The target is a VapC family toxin from a bacterial type II toxin-antitoxin system: MKTIAIDASVVLKWYLDDESHGSEALTLLNSFVANEIELVAPALLEYEVISGLIIAQRRGRIPEPTLADAISAFQALNIRMEDISALGLRILFYSKKYDRSAYDAAYLAVAEQVKADFITADRALYNAVHNDLNWVKLIQA

The starting binder is a nanobody: DVQLVESGGGLVQPGGSLRLSCAASESIANIVYMAWYRQGPGEQRELVAVISSRGRTIYADSVKGRFTISRDNAKNMVYLLMSNLRPEDTAVYYCNRLWFSPWGQGTQVTVSS

The site is mostly helical. Target residues Trp14, Tyr15, Leu26, Leu29 and Val33 offer a hydrophobic surface, accompanied by two acids, Asp17 in a loop and Asp69 on a helix. The nanobody sets CDR2 against the Asp17 loop, while CDR1 and CDR3 reach both Asp69 and the hydrophobic surface. Numbering runs sequentially along each chain and follows no antibody scheme. All structures and binding effects here are computed rather than measured, so they may be mistaken.

Each candidate is built on the incumbent, the best design up to that point.

## Candidate 1: Y33F

Y33F, in CDR1, leaves predicted binding essentially unchanged. Without its hydroxyl, the ring loses a hydrogen bond to the backbone of target Trp14, but still lies against Trp14 and Leu26 and adds Tyr15. The hydroxyl seems dispensable, and the starting design remains the incumbent.

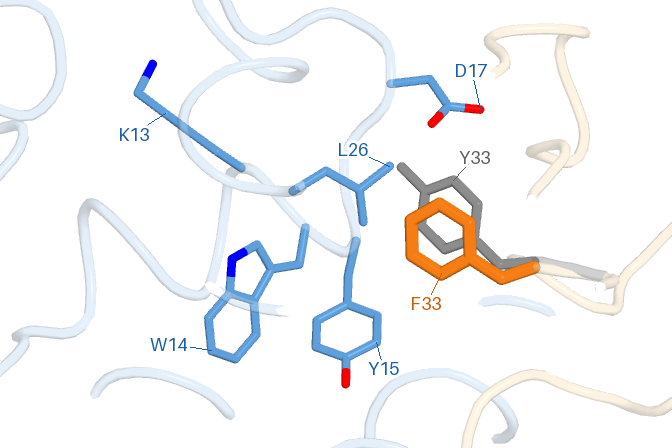
Y33F, with the old side chain in gray, the new one in orange, and target residues including Trp14, Tyr15 and Leu26 in blue. In every panel, a dashed line is a polar contact in that particular model; the discussion ignores those that don't recur across predictions.

## Candidate 2: I31Y/R97Y

The pair I31Y/R97Y is predicted to destabilize the complex. In the incumbent, Ile31 of CDR1 rests against target Asp69, and Arg97 of CDR3 forms a salt bridge with it. Losing that charge pair is a plausible cause, but the candidate yields no reliable pose to inspect.

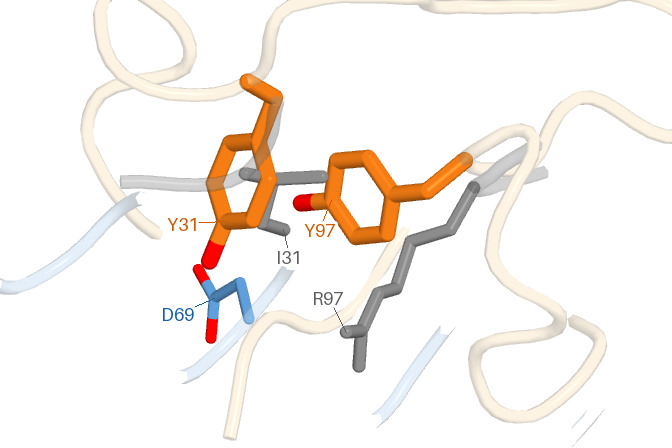
I31Y/R97Y beside target Asp69.

## Candidate 3: I31M/R97Q

With I31M/R97Q, predicted binding is again weaker. These flexible side chains do not rescue the loss of the original pair at target Asp69, and the binder's placement is uncertain. Both candidates remove the arginine's charge, though neither separates that from replacing Ile31.

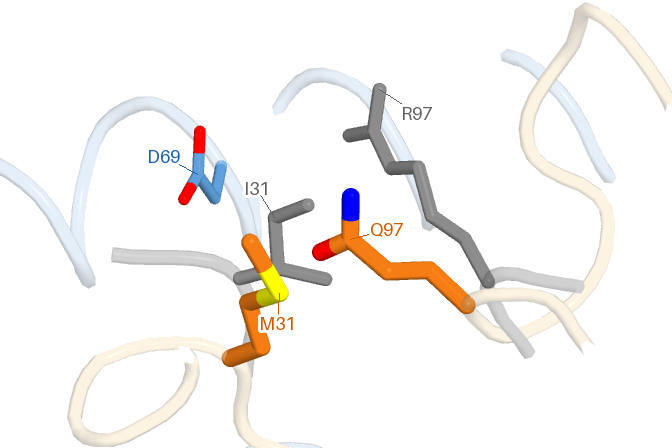
I31M/R97Q beside target Asp69.

## Candidate 4: V32R

V32R, in CDR1, weakens predicted binding. The valine sits against target Tyr15 and Ala70, with a backbone hydrogen bond to Asp69. A long, charged side chain probably fits poorly in that nonpolar spot, although no dependable model shows where it goes.

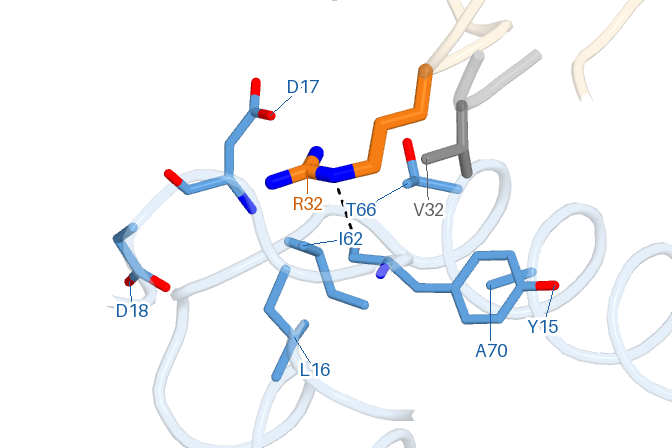
V32R among target residues including Tyr15, Thr66 and Ala70.

## Candidate 5: Y33K/R54P

Y33K/R54P makes no appreciable difference to predicted binding and is set aside. The lysine keeps the hydrogen bond to the target's Trp14 backbone, touches Tyr15 and forms a salt bridge with Asp17. In CDR2, the proline gives up the arginine's hydrogen bond to the backbone of target Arg61 and only grazes Asp17. A gain and a loss may be cancelling.

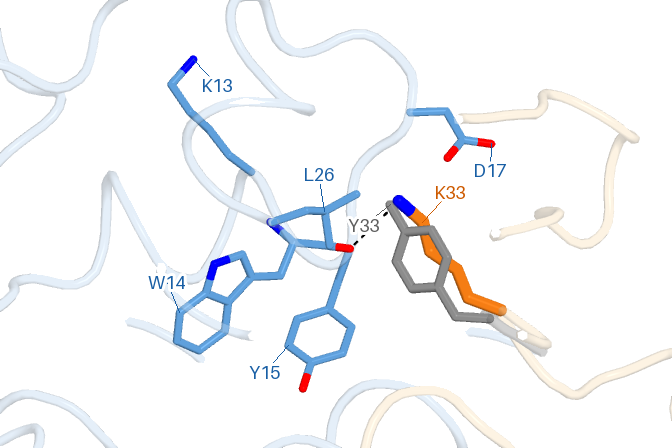
Y33K with target Trp14, Tyr15 and Asp17.

## Candidate 6: I58L/L98I

Swapping isomers in I58L/L98I leaves predicted binding where it was. Binder residue 58 moves its contact from target Leu26 to Ser23, while binder residue 98 stays against target Leu29. Both shapes appear tolerated in this setting, and the incumbent stands.

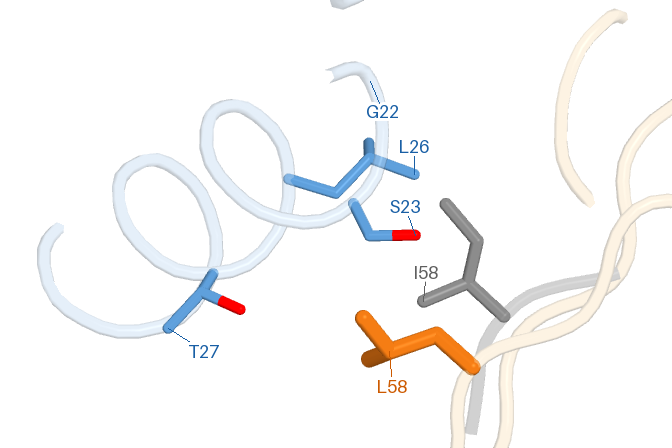
I58L near target Gly22, Ser23, Leu26 and Thr27.

## Candidate 7: N30I

N30I, in CDR1, is predicted to be neutral and is not kept. Like the asparagine, the isoleucine leans on target Pro65. A backbone hydrogen bond to target Thr66 appears, but binder Ile31 loses touch with target Asp69, so the loop seems merely to trade contacts.

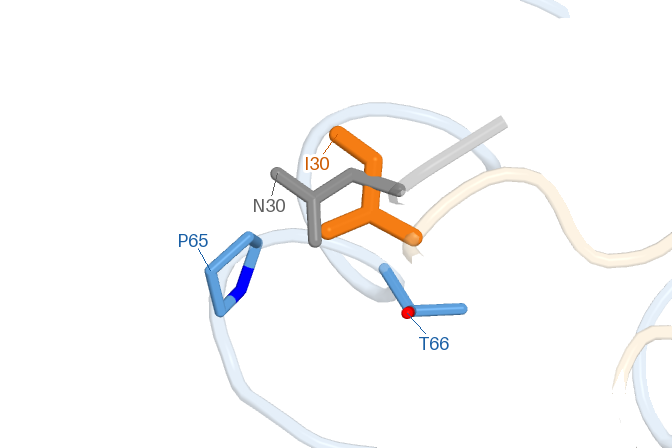
N30I next to target Pro65 and Thr66.

## Candidate 8: Y33L/S53H

Predicted binding is stronger with Y33L/S53H, which becomes the incumbent. The leucine exchanges the tyrosine's contacts with target Trp14 and Leu26 for packing against Tyr15. In CDR2, the serine had no consistent partner, whereas the larger histidine reaches target Thr66. That added surface is an attractive explanation, but the two substitutions cannot be credited separately.

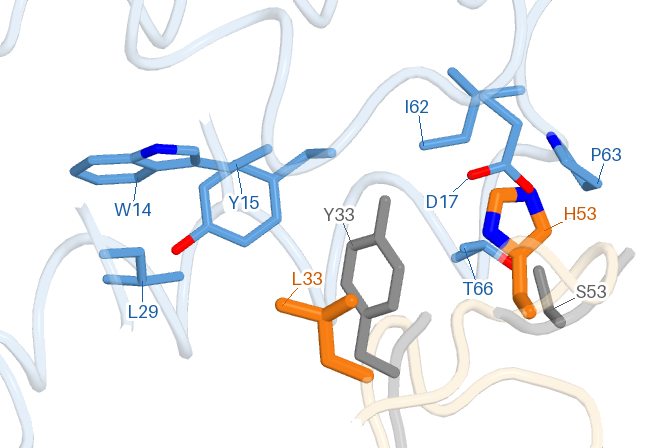
Y33L/S53H with target residues including Trp14, Tyr15 and Thr66.

## Candidate 9: W99F/F100Y

In CDR3, W99F/F100Y gives about the same predicted binding as the incumbent and is dropped. Binder residue 99 keeps target Val33 and Leu77 while exchanging Ala76 for Leu29. Binder residue 100 holds target Ala73 but leaves Ala76. The replacement rings seem to cover this nonpolar surface about as well as the originals.

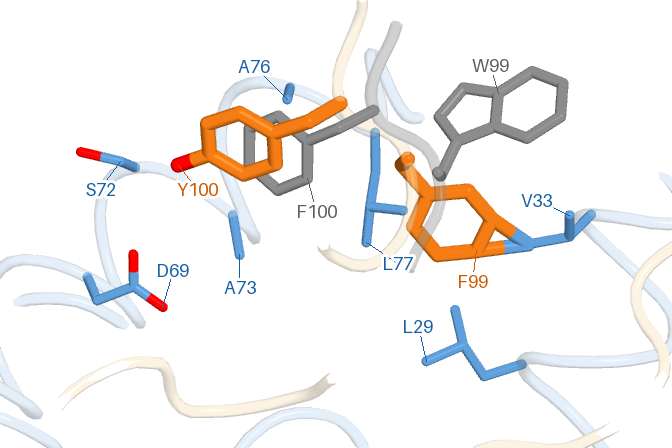
W99F/F100Y with target Leu29, Val33, Ala73, Ala76 and Leu77.

## Candidate 10: N30V/R54L

N30V/R54L neither strengthens nor weakens predicted binding appreciably, so the incumbent stays. The valine still meets target Pro65. The leucine preserves both packing and a backbone hydrogen bond with target Asp17, but loses the bond to the Arg61 backbone, which again looks expendable.

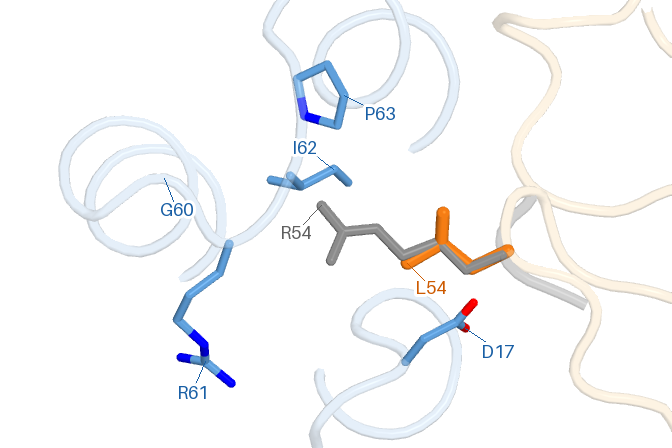
R54L near target Asp17 and the stretch from Gly60 to Pro63.

## Candidate 11: L33R

L33R is predicted to stabilize the complex and is carried forward. Where the leucine lay against target Tyr15, the arginine hydrogen-bonds to the Trp14 backbone and runs alongside Asp17. A long, positively charged donor plausibly suits a backbone carbonyl with an acid nearby. The binder also shifts, bringing its Ser52 against target Asp17, its His53 against target Pro63, and its Asn30 into a backbone hydrogen bond with target Thr66. Some of the benefit may therefore be indirect.

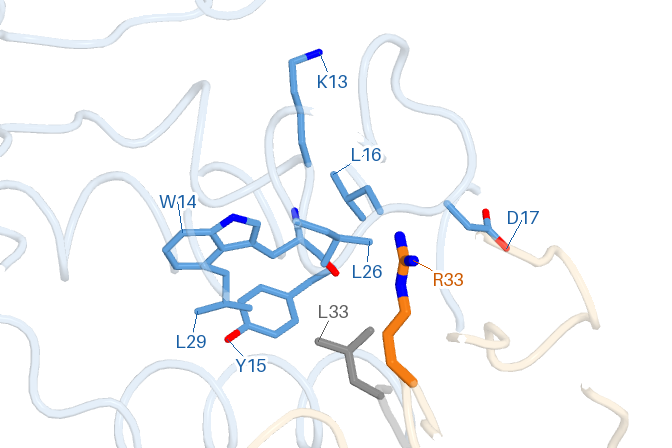
L33R with target residues including Trp14, Tyr15 and Asp17.

## Candidate 12: S52A/L98I

S52A/L98I makes predicted binding much weaker. Alanine still touches target Asp17 but cannot supply the serine's hydrogen bond, and binder Arg54 loses its salt bridge to the same acid. Binder Leu98 had been seated against target Tyr15 and Leu29, whereas isoleucine scarcely reaches Leu29. L98I was tolerated in candidate 6, which casts suspicion on S52A, but the pose has since shifted and either could matter.

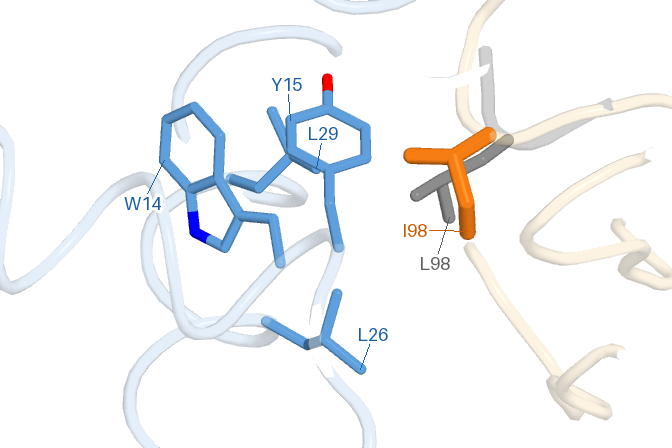
L98I with target Trp14, Tyr15, Leu26 and Leu29.

## Candidate 13: I31R

I31R is predicted to destabilize the complex severely. The isoleucine lies against target Asp69, so an arginine might seem a natural partner, yet no trustworthy pose emerges. The contacts do not explain a loss this large.

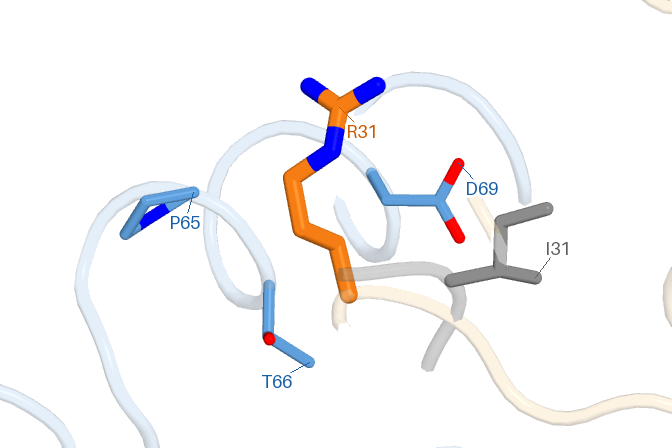
I31R, laid onto the incumbent's pose, near target Pro65, Thr66 and Asp69.

## Candidate 14: V50F/H53E

With V50F/H53E in CDR2, predicted binding falls sharply. The phenylalanine makes fuller contact with target Leu26 than the valine did. The glutamate retains target Thr66 but loses Pro63 and brings a negative charge close to Asp17, while binder Ser52 and Arg54 stop packing against that acid. Repulsion is a likely cause, though the added bulk at position 50 may contribute.

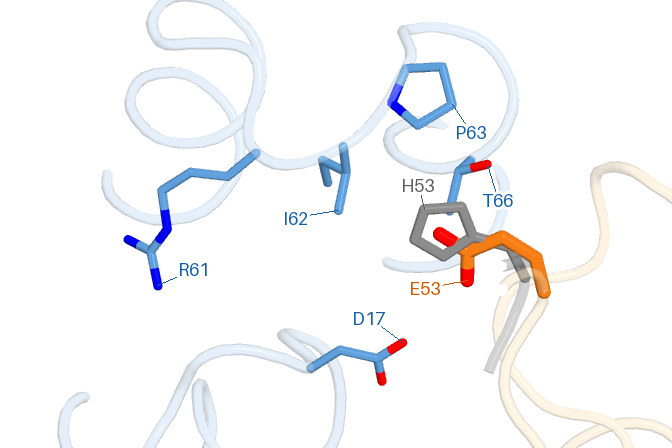
H53E with target residues including Asp17, Pro63 and Thr66.

## Candidate 15: R33I

R33I gives weaker predicted binding. The short, branched side chain only brushes target Trp14 and Tyr15, with neither the arginine's hydrogen bond nor its contact with Asp17. Binder Arg54 also loses its salt bridge to that aspartate. As in candidate 11, arginine appears to offer something here that an aliphatic residue cannot.

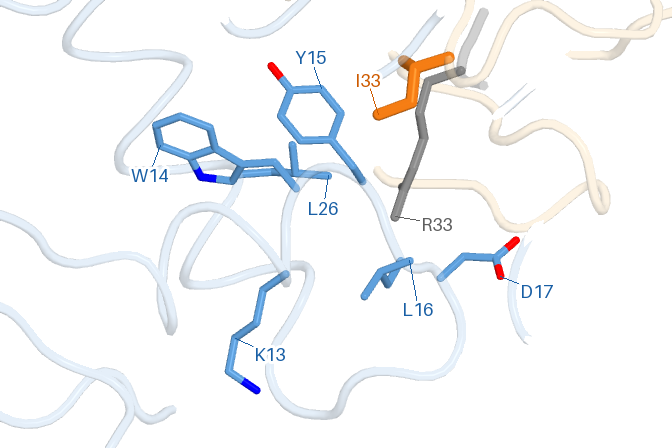
R33I with target Lys13 through Asp17, and Leu26.

## Candidate 16: F100R

F100R strengthens predicted binding and gives a new incumbent. The arginine keeps the phenylalanine's packing against target Ser72 and Ala73, gives up Ala76, and forms a salt bridge with Asp69, while binder Arg97 loses its own. Elsewhere, binder Arg33 gains a hydrogen bond to the backbone of target Lys13. Arginine probably suits position 100 because its stem can lie along the helix while its tip reaches the acid.

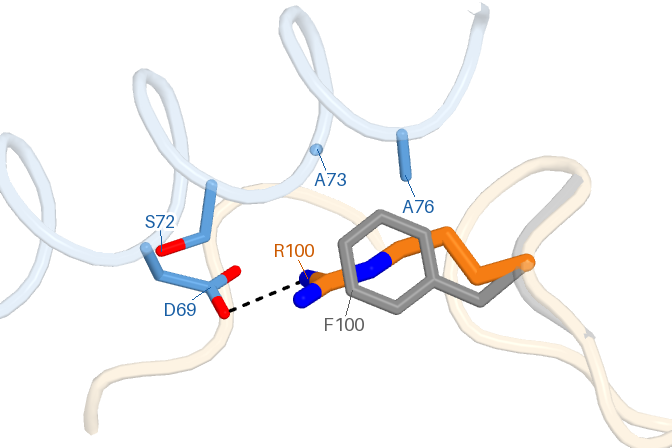
F100R with target Asp69, Ser72, Ala73 and Ala76.

## Candidate 17: I31F/H53W

Together, I31F/H53W are predicted to stabilize the complex, and both are kept. The phenylalanine, like the isoleucine it replaces, makes only glancing contact with target Asp69. The tryptophan lies on target Pro63 and Thr66 as the histidine did, perhaps covering them more fully. Binder Arg97 regains its salt bridge with target Asp69, while binder Asn30 loses its bond to target Thr66. Either substitution could be responsible for the gain.

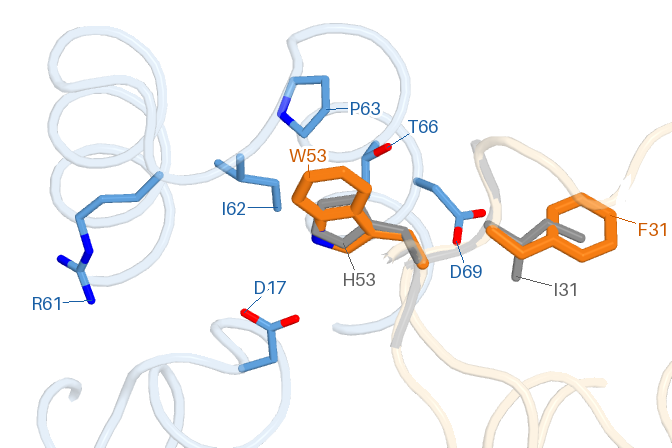
I31F/H53W with target residues including Pro63, Thr66 and Asp69.

## Candidate 18: S52A/L98I

On this incumbent, S52A/L98I once more leaves predicted binding far weaker. The serine's hydrogen bond to target Asp17 disappears, and the leucine's packing against target Tyr15, Leu26 and Leu29 dwindles to a slight touch on Leu29. Binder Arg33 loses its bond to target Lys13, and binder Arg54 its salt bridge with target Asp18, suggesting that the disturbance spreads beyond the substituted positions.

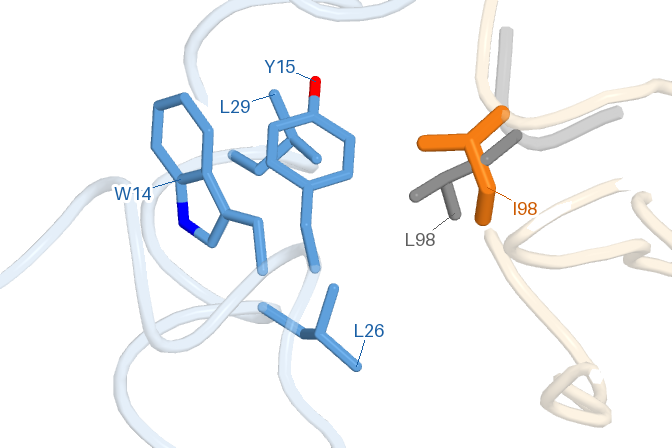
L98I among target Trp14, Tyr15, Leu26 and Leu29.

## The resulting design

The best design is candidate 17, which carries I31F/Y33R/S53W/F100R and is predicted to bind far more strongly than the starting nanobody, with a confidently modelled interface.

Its sequence is: DVQLVESGGGLVQPGGSLRLSCAASESIANFVRMAWYRQGPGEQRELVAVISWRGRTIYADSVKGRFTISRDNAKNMVYLLMSNLRPEDTAVYYCNRLWRSPWGQGTQVTVSS

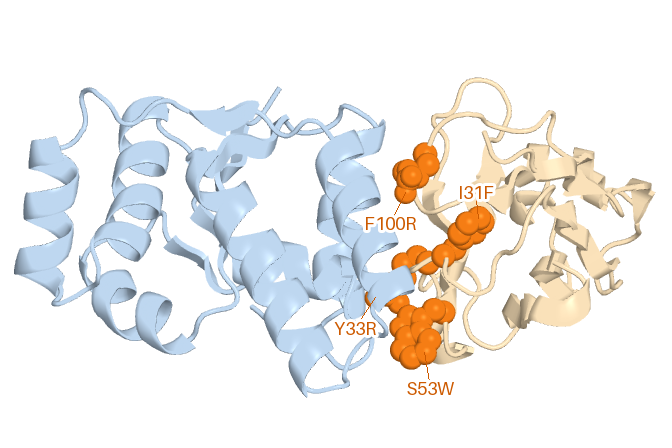
The whole final complex, with the target in pale blue, the binder in pale orange, and the side chains changed by I31F/Y33R/S53W/F100R as orange spheres.

## What this target wants

The predictions favor hydrogen-bond donors and well-placed positive charge around the target's acids. Binder Arg33, Ser52 and Arg54 surround target Asp17, with Arg33 also bonding to the target backbone at Lys13 and Trp14. Position 54 looks the most forgiving, at least before the pose shifts. On the helix, target Asp69 pairs with binder Arg97 and Arg100. The arginines at 33 and 100 have the clearest support, since each improves predicted binding as a lone substitution.

Elsewhere the models favor nonpolar side chains of suitable shape: a compact valine at binder position 32 against target Tyr15 and Ala70, leucine at 98 against target Tyr15, Leu26 and Leu29, and an aromatic at 99 against target Val33. A ring at 53, over target Pro63 and Thr66, also appears useful, though it is only ever tested alongside another substitution.

The predictions argue against arginine at binder positions 31 and 32, so positive charge near an acid is not enough in itself, and against an aliphatic replacement for Arg33. On the less certain evidence of paired substitutions, they also discourage an acid at 53, removing the charge at 97, and giving up the Ser52 hydroxyl together with the shape of Leu98.